Scientist: The target is an HNH endonuclease from an unclassified Variovorax, possibly just one domain of it: MRASQFKIQFLRRRAFAAQDGLCYYCLQPMGRHVTAEHLVARADGGRNTRSNIVAACRRCSASRHALFPAEAPDPETYQAFVLLMRKAGLWPIERP

The starting nanobody, numbered sequentially along its chain, is: QVQLVESGGGSAQPGGSLRLSCAVSGSLSNIVAVGWFRQAPGKQRELVARITKPGTPLNYADSVKGRFTISRDNGWNTVYLQSNSLKPEDSAVYYCNVIKFNWSTITLLDYWGQGTQVTVSS

Folding the sequences together gives this model.
């Protein structure tokens, strides 16, 4: 448990740096509330690896399930949705 | 496919109030924004107020800030516009708007009601 949690925190920090501090979904700068996101969910066989962990802001991470409670879209599809909403002026601006 | 029916329009005196309602029926899945627009004769349709699902940024036209309040019920079946301190320049046809996200095409789709007239006498 602690080793698994520590690895996820490490991969999240690496993803944050690799993404230049920008959220995977909305591409806005992230503040102190950064989450780890699995591109392939654990229920679908996803593992804690550099290729499978990205950093996202709390709002985008939480909204993926909140907006689509029956079935949350996969991360790449949700990214496309968020960017479309941003282009349309319908996405909140996050403040660091 | 959604159907939008506005109500609550009518005549008001300056300084009066009206509460507009929009009944949303049909498929309510994937609604991502609801709002009110208005169009006066000879003018372009303009945004009055909007609620967006991914947070709660309430967008109001500058001309109605502090006077109008948009709200909705928990199920997104009804959208309201409480219009206070009405002025003659608020006279227009008011349209309910719903925006849905289409997963198949990755697009936003606008739906509009038929409109309800608001007339503020001078």

All structures and binding outcomes here are computed predictions, and none has been measured.

What happens in the first round, when the binder's CDR3 takes Phe101 to Thr, Trp103 to Val and Leu108 to Asn?

Colleague: Predicted affinity decreases sharply. Originally, Phe101 lies against the target's Phe81 and Leu84, Trp103 against Phe68, Pro73 and Thr77, and Leu108 against Leu84 and Met85. The variant has no reliable pose, probably because smaller or more polar side chains cover this greasy surface poorly.

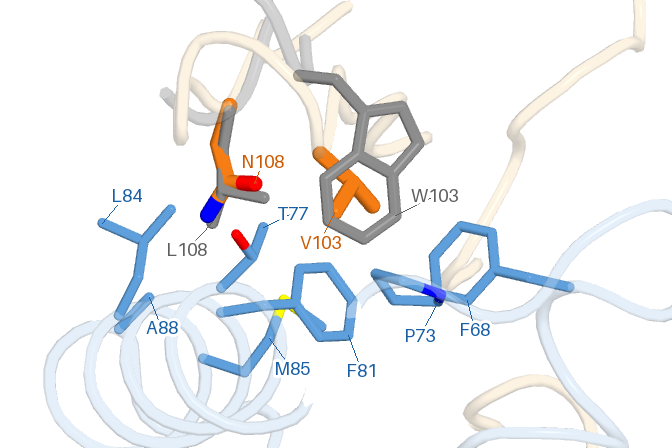
Trp103 to Val and Leu108 to Asn near the target's Phe68, Pro73, Leu84 and Met85, with old side chains gray, new ones orange and target residues blue. In every panel, a dashed line is a polar contact in that particular model; the text goes by what most predictions agree on, which may be fewer bonds.

Scientist: What about Arg50 to Lys and Gly55 to Ala in CDR2, with Leu108 to Val?

Colleague: That ranks far worse than the start. Arg50 rests on the target's Leu90, Gly55 grazes Pro92, and Leu108 covers Leu84 and Met85. Valine may be too short, but without a trustworthy pose the blame cannot be assigned.

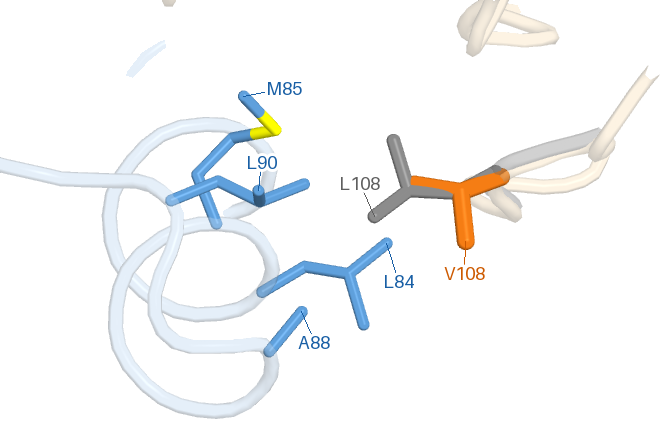
Leu108 to Val beside the target's Leu84, Met85, Ala88 and Leu90.

Scientist: And Lys53 to Trp in CDR2, with Ile99 to Phe in CDR3?

Colleague: Predicted affinity decreases. Lys53 originally meets the target's Leu67, while Ile99 only skims Leu90. The new rings might be hard to accommodate, though the model cannot place this variant well enough to tell.

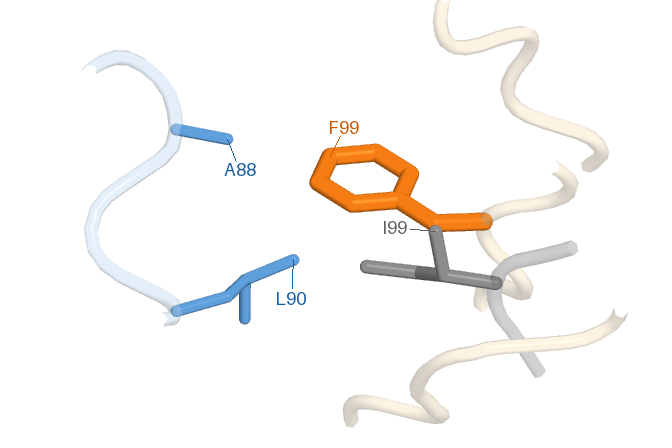
Ile99 to Phe near the target's Ala88 and Leu90.

Scientist: Suppose CDR3 takes Thr107 to Leu and Leu108 to Thr.

Colleague: The swap ranks far worse, and its pose is uncertain too. Thr107 hardly reaches the target's Leu84, whereas Leu108 sits on Leu84 and Met85, so the leucine presumably moves away from where it is useful.

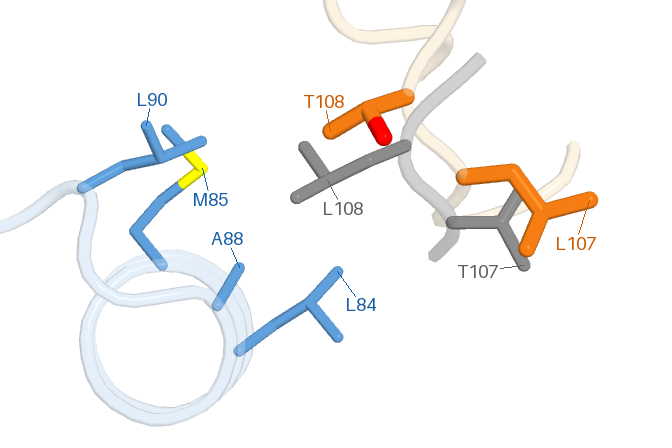
Thr107 to Leu and Leu108 to Thr near the target's Leu84 and Met85.

Scientist: How do Thr52 to Ser and Pro54 to Ile fare in CDR2?

Colleague: Predicted affinity increases, making this the best design so far. Ser52 keeps threonine's contact with the target's Leu90 and adds a hydrogen bond to its backbone. Ile54 retains proline's contacts with Leu67 and Trp91, trading Met85 for Pro92. The binder's Ala33 also meets Leu90, and its Arg50 hydrogen-bonds to the backbone of Ala88. Together, the substitutions may seat CDR2 more snugly.

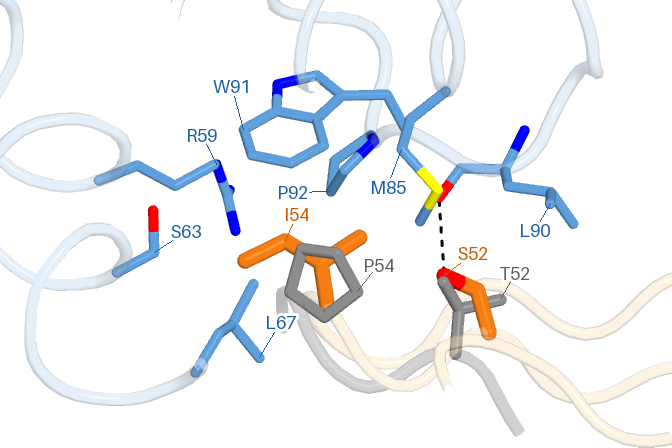
Thr52 to Ser and Pro54 to Ile by the target's Leu67, Leu90, Trp91 and Pro92.

Scientist: Building on that, what do Phe101 to Leu and Trp103 to Ala do?

Colleague: They bring a large decrease in predicted affinity, with no dependable pose. Phe101 has been touching the target's Phe68 and Phe81, and Trp103 its Phe68, Pro73 and Thr77. Removing both rings probably sacrifices too much nonpolar contact.

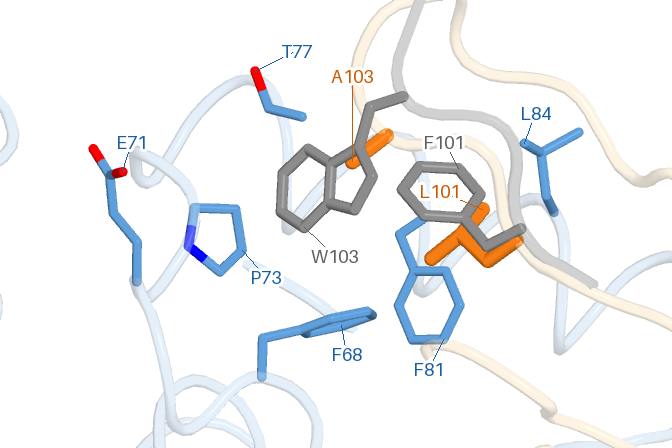
Phe101 to Leu and Trp103 to Ala, laid onto the earlier pose, near the target's Phe68, Pro73 and Phe81.

Scientist: And Trp103 to Phe with Ile106 to Leu, both in CDR3?

Colleague: This ranks better and becomes the best design so far. Phe103 reaches the same target residues as tryptophan, so a single ring seems sufficient. Leu106, like isoleucine, only brushes Thr77, Ala80 and Leu84. The binder's Phe101 gains Leu84, but Arg50 loses its hydrogen bond and Pro57 leaves Pro92. These contacts do not clearly explain the gain.

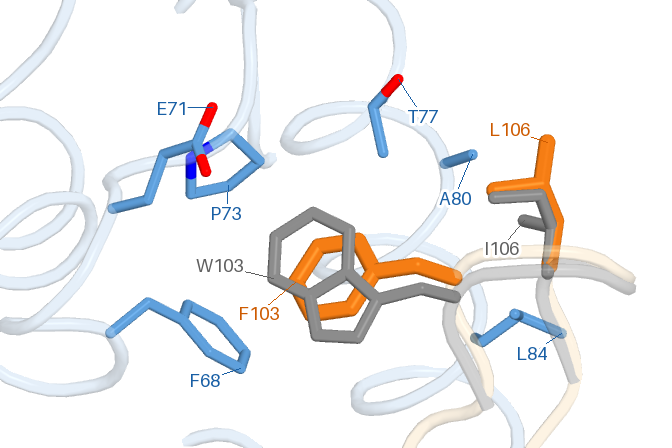
Trp103 to Phe and Ile106 to Leu near the target's Phe68, Pro73, Thr77 and Ala80.

Scientist: What follows from Ser52 to Arg, Ile54 to Leu and Phe101 to Met?

Colleague: Predicted affinity decreases substantially. Arg52 hydrogen-bonds to the backbone of the target's Gly89 instead of Leu90, and the binder's Ala33 loses Leu90. Leu54 trades the target's Arg59 for Ser63 and Leu67, while Met101 keeps Phe81 and Leu84. Plenty of contact survives, so the cause is unclear, though arginine may be too bulky here.

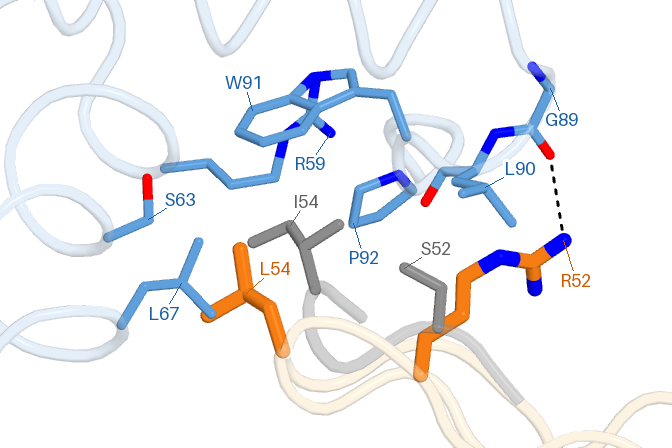
Ser52 to Arg and Ile54 to Leu by the target's Leu67, Gly89, Leu90 and Trp91.

Scientist: How about Gly55 to Asp and Leu108 to Tyr?

Colleague: The pair ranks far worse than the best design so far. Asp55 stays at the fringe of the target's Arg59 and Pro92, as glycine does. Tyr108 keeps Met85 but exchanges Leu84 for Ala88, and the binder's Ser52 stops packing against Leu90. Despite contacts gained elsewhere, tyrosine may fit the helix poorly, or the loop may need glycine's flexibility.

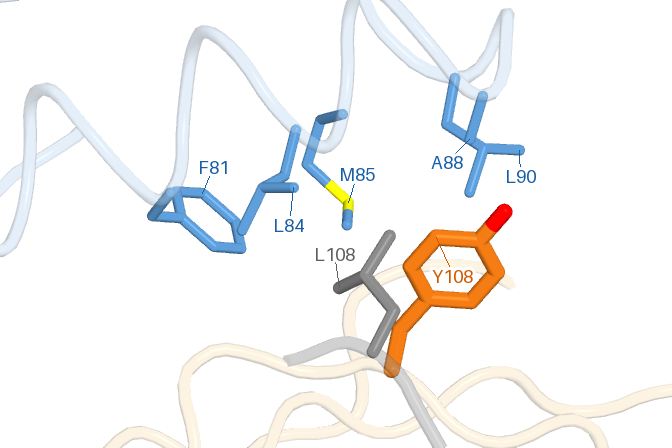
Leu108 to Tyr beside the target's Leu84, Met85 and Ala88.

Scientist: What if the round brings Ile54 to Ser and Phe101 to Lys?

Colleague: Predicted affinity decreases, and the binder adopts a different pose. Position 54 leaves the target's Arg59, Trp91 and Pro92 to hydrogen-bond with Asp74 and Thr77. Position 101 leaves Phe81 and Leu84 for Leu27, Gln79 and Leu83. The new polar bonds apparently cannot replace the original hydrophobic fit.

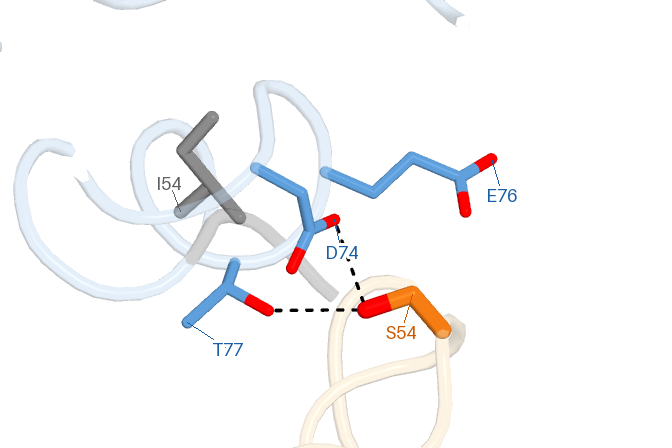
Ile54 to Ser by the target's Asp74, Glu76 and Thr77, with the old binder laid onto the new pose.

Scientist: And Asn59 to Leu in CDR2, with Phe103 to Leu?

Colleague: It ranks worse. The binder's Asn59 only grazes the target's Gly89, and leucine there finds no steady partner. Leu103 keeps Pro73 but loses Phe68 and Thr77, suggesting that a flat ring spans this patch better.

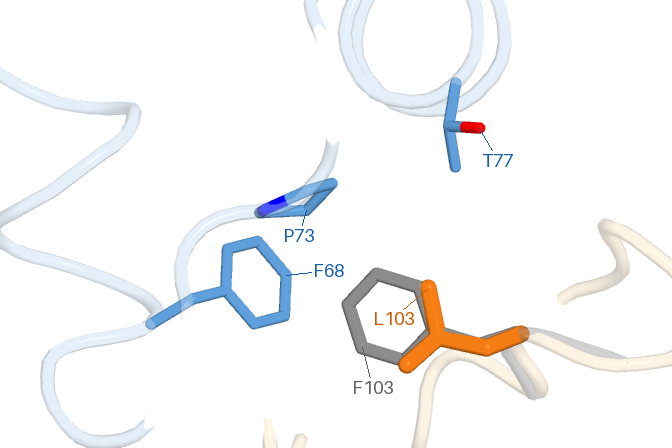
Phe103 to Leu beside the target's Phe68, Pro73 and Thr77.

Scientist: What comes of Ser52 to Ile and Ile99 to Gln?

Colleague: A large decrease in predicted affinity. Ile52 still touches the target's Leu90 but lacks the hydroxyl to bond with its backbone, and Gln99 remains marginal. The binder's Ala33 loses Leu90, and Leu108 shifts from Leu84 toward Leu90. A branched side chain at 52 may disturb the packing nearby.

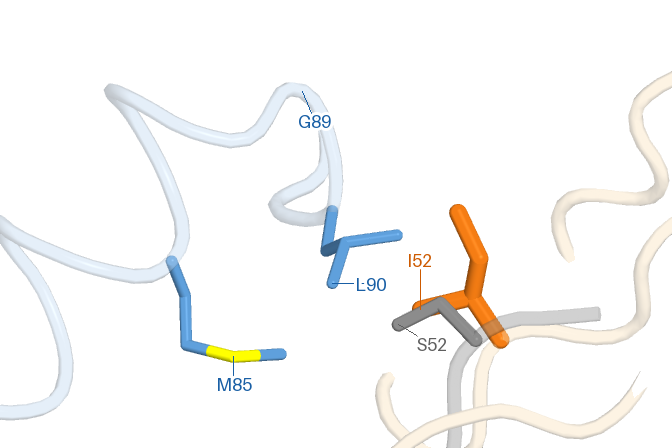
Ser52 to Ile near the target's Met85, Gly89 and Leu90.

Scientist: What about Phe103 to His with Thr107 to Ser?

Colleague: Predicted affinity is essentially unchanged, so neither substitution is kept. His103 holds the target's Phe68 and Pro73, and the binder's Phe101 picks up the Thr77 it releases. Ser107, like threonine, scarcely reaches Leu84. Even a polar ring seems tolerable at 103.

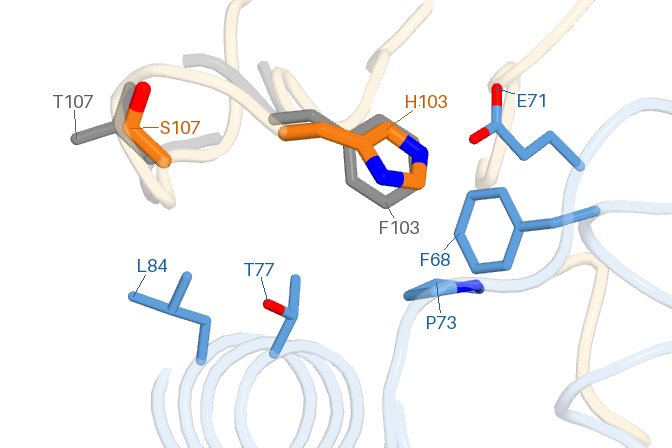
Phe103 to His and Thr107 to Ser near the target's Phe68, Pro73, Thr77 and Leu84.

Scientist: And restoring starting residues, with Ser52 to Thr and Phe103 to Trp?

Colleague: That ranks worse. Trp103 covers the same target residues as phenylalanine, but Thr52 loses the hydrogen bond to Leu90, and the binder's Asn30 loses Phe68. This agrees with the earlier gains without separating the two positions.

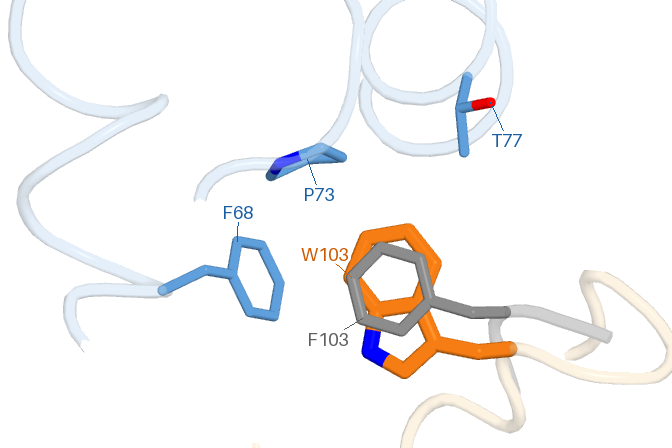
Phe103 to Trp against the target's Phe68, Pro73 and Thr77.

Scientist: How does a round with Ile54 to Ala, Ile99 to Asn and Phe103 to Ala turn out?

Colleague: Predicted affinity decreases, and the pose shifts. Ala54 gives up the target's Arg59, Trp91 and Pro92 and merely skims Ala66 and Pro69. Ala103 barely reaches Thr77, and Asn99 stays peripheral to Leu90. Trimming a large side chain from each loop probably lets the binder slide.

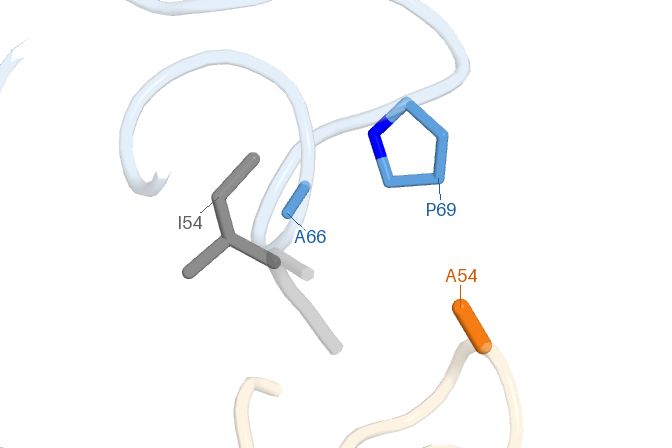
Ile54 to Ala near the target's Ala66 and Pro69, with the old binder laid onto the new pose.

Scientist: What about Lys53 to Ile, Ile54 to Phe and Phe101 to Ile?

Colleague: Predicted affinity increases, and all three enter the best design so far. Where lysine touches only the target's Leu67, Ile53 also reaches Phe81, Met85 and Trp91. Phe54 adds Ser63 and Leu67 to Arg59, Trp91 and Pro92. Ile101 keeps Phe81 and trades Leu84 for Phe68, while the binder's Leu58 gains Leu90 and Pro92. Broader nonpolar packing seems to outweigh the losses, which include Ser52's hydrogen bond.

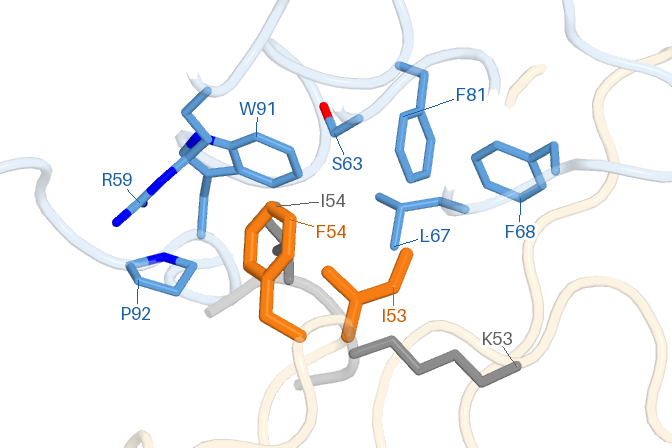
Lys53 to Ile and Ile54 to Phe among the target's Arg59, Ser63, Leu67, Phe81 and Trp91.

Scientist: From there, what do Leu58 to Asn in CDR2 and Ile101 to Met do?

Colleague: The result ranks worse. Asn58 loses leucine's hold on the target's Leu90 and Pro92, Met101 exchanges Phe68 for Leu84, and the binder's Ile53 loses Phe81 and Met85. Contacts gained elsewhere apparently do not compensate.

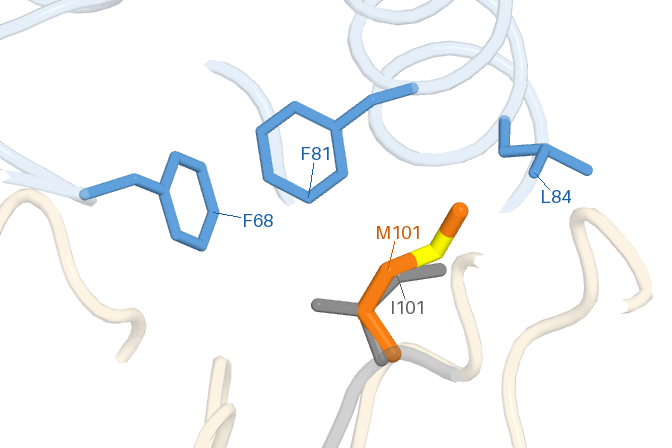
Ile101 to Met beside the target's Phe68, Phe81 and Leu84.

Scientist: And Asn59 to Thr with Ile99 to Tyr?

Colleague: It ranks about the same, so neither is carried forward. Thr59 loses asparagine's faint touch on the target's Gly89, and Tyr99 lies on Leu90 as isoleucine does. The binder's Ala33 gains Leu90 while Ile53 loses Met85, perhaps an even trade.

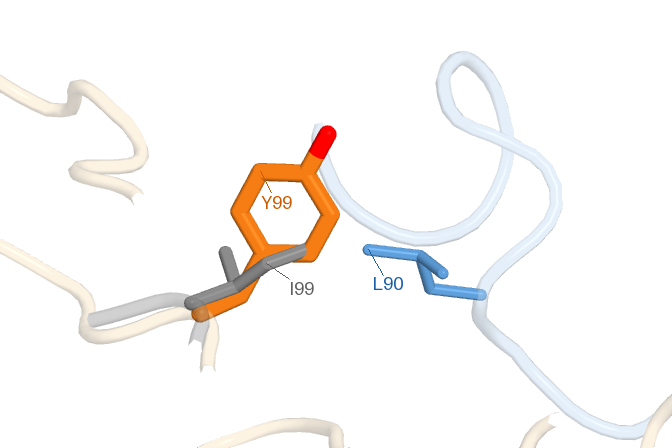
Ile99 to Tyr against the target's Leu90.

Scientist: Which design comes out best overall?

Colleague: The one combining Thr52 to Ser, Lys53 to Ile, Pro54 to Phe, Phe101 to Ile, Trp103 to Phe and Ile106 to Leu. It ranks far better than the start, with a confidently predicted interface: QVQLVESGGGSAQPGGSLRLSCAVSGSLSNIVAVGWFRQAPGKQRELVARISIFGTPLNYADSVKGRFTISRDNGWNTVYLQSNSLKPEDSAVYYCNVIKINFSTLTLLDYWGQGTQVTVSS

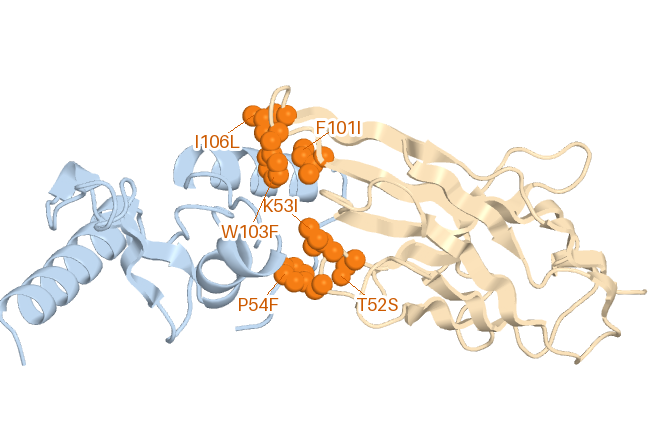
The final complex, with the target pale blue, the binder pale orange and side chains that differ from the start as orange spheres.

Scientist: So what does this target want from a binder?

Colleague: The predictions favor broad hydrophobic coverage. In CDR2, that means a nonpolar Ile53 against the target's Leu67, Phe81, Met85 and Trp91, a large Phe54 reaching from Arg59 to Pro92, and Leu58 on Leu90 and Pro92, with a small serine at 52. In CDR3, they favor Ile101 against the target's Phe68 and Phe81, a ring at 103 over Phe68, Pro73 and Thr77, and Leu108 on Leu84. The binder's Val32 in CDR1 adds cover on Phe81 and Met85.

They disfavor larger residues at 52, small or polar ones at 54 and 101, losing the ring at 103, and replacing Leu108. Because every substitution comes with others, each of these preferences is an inference from combinations.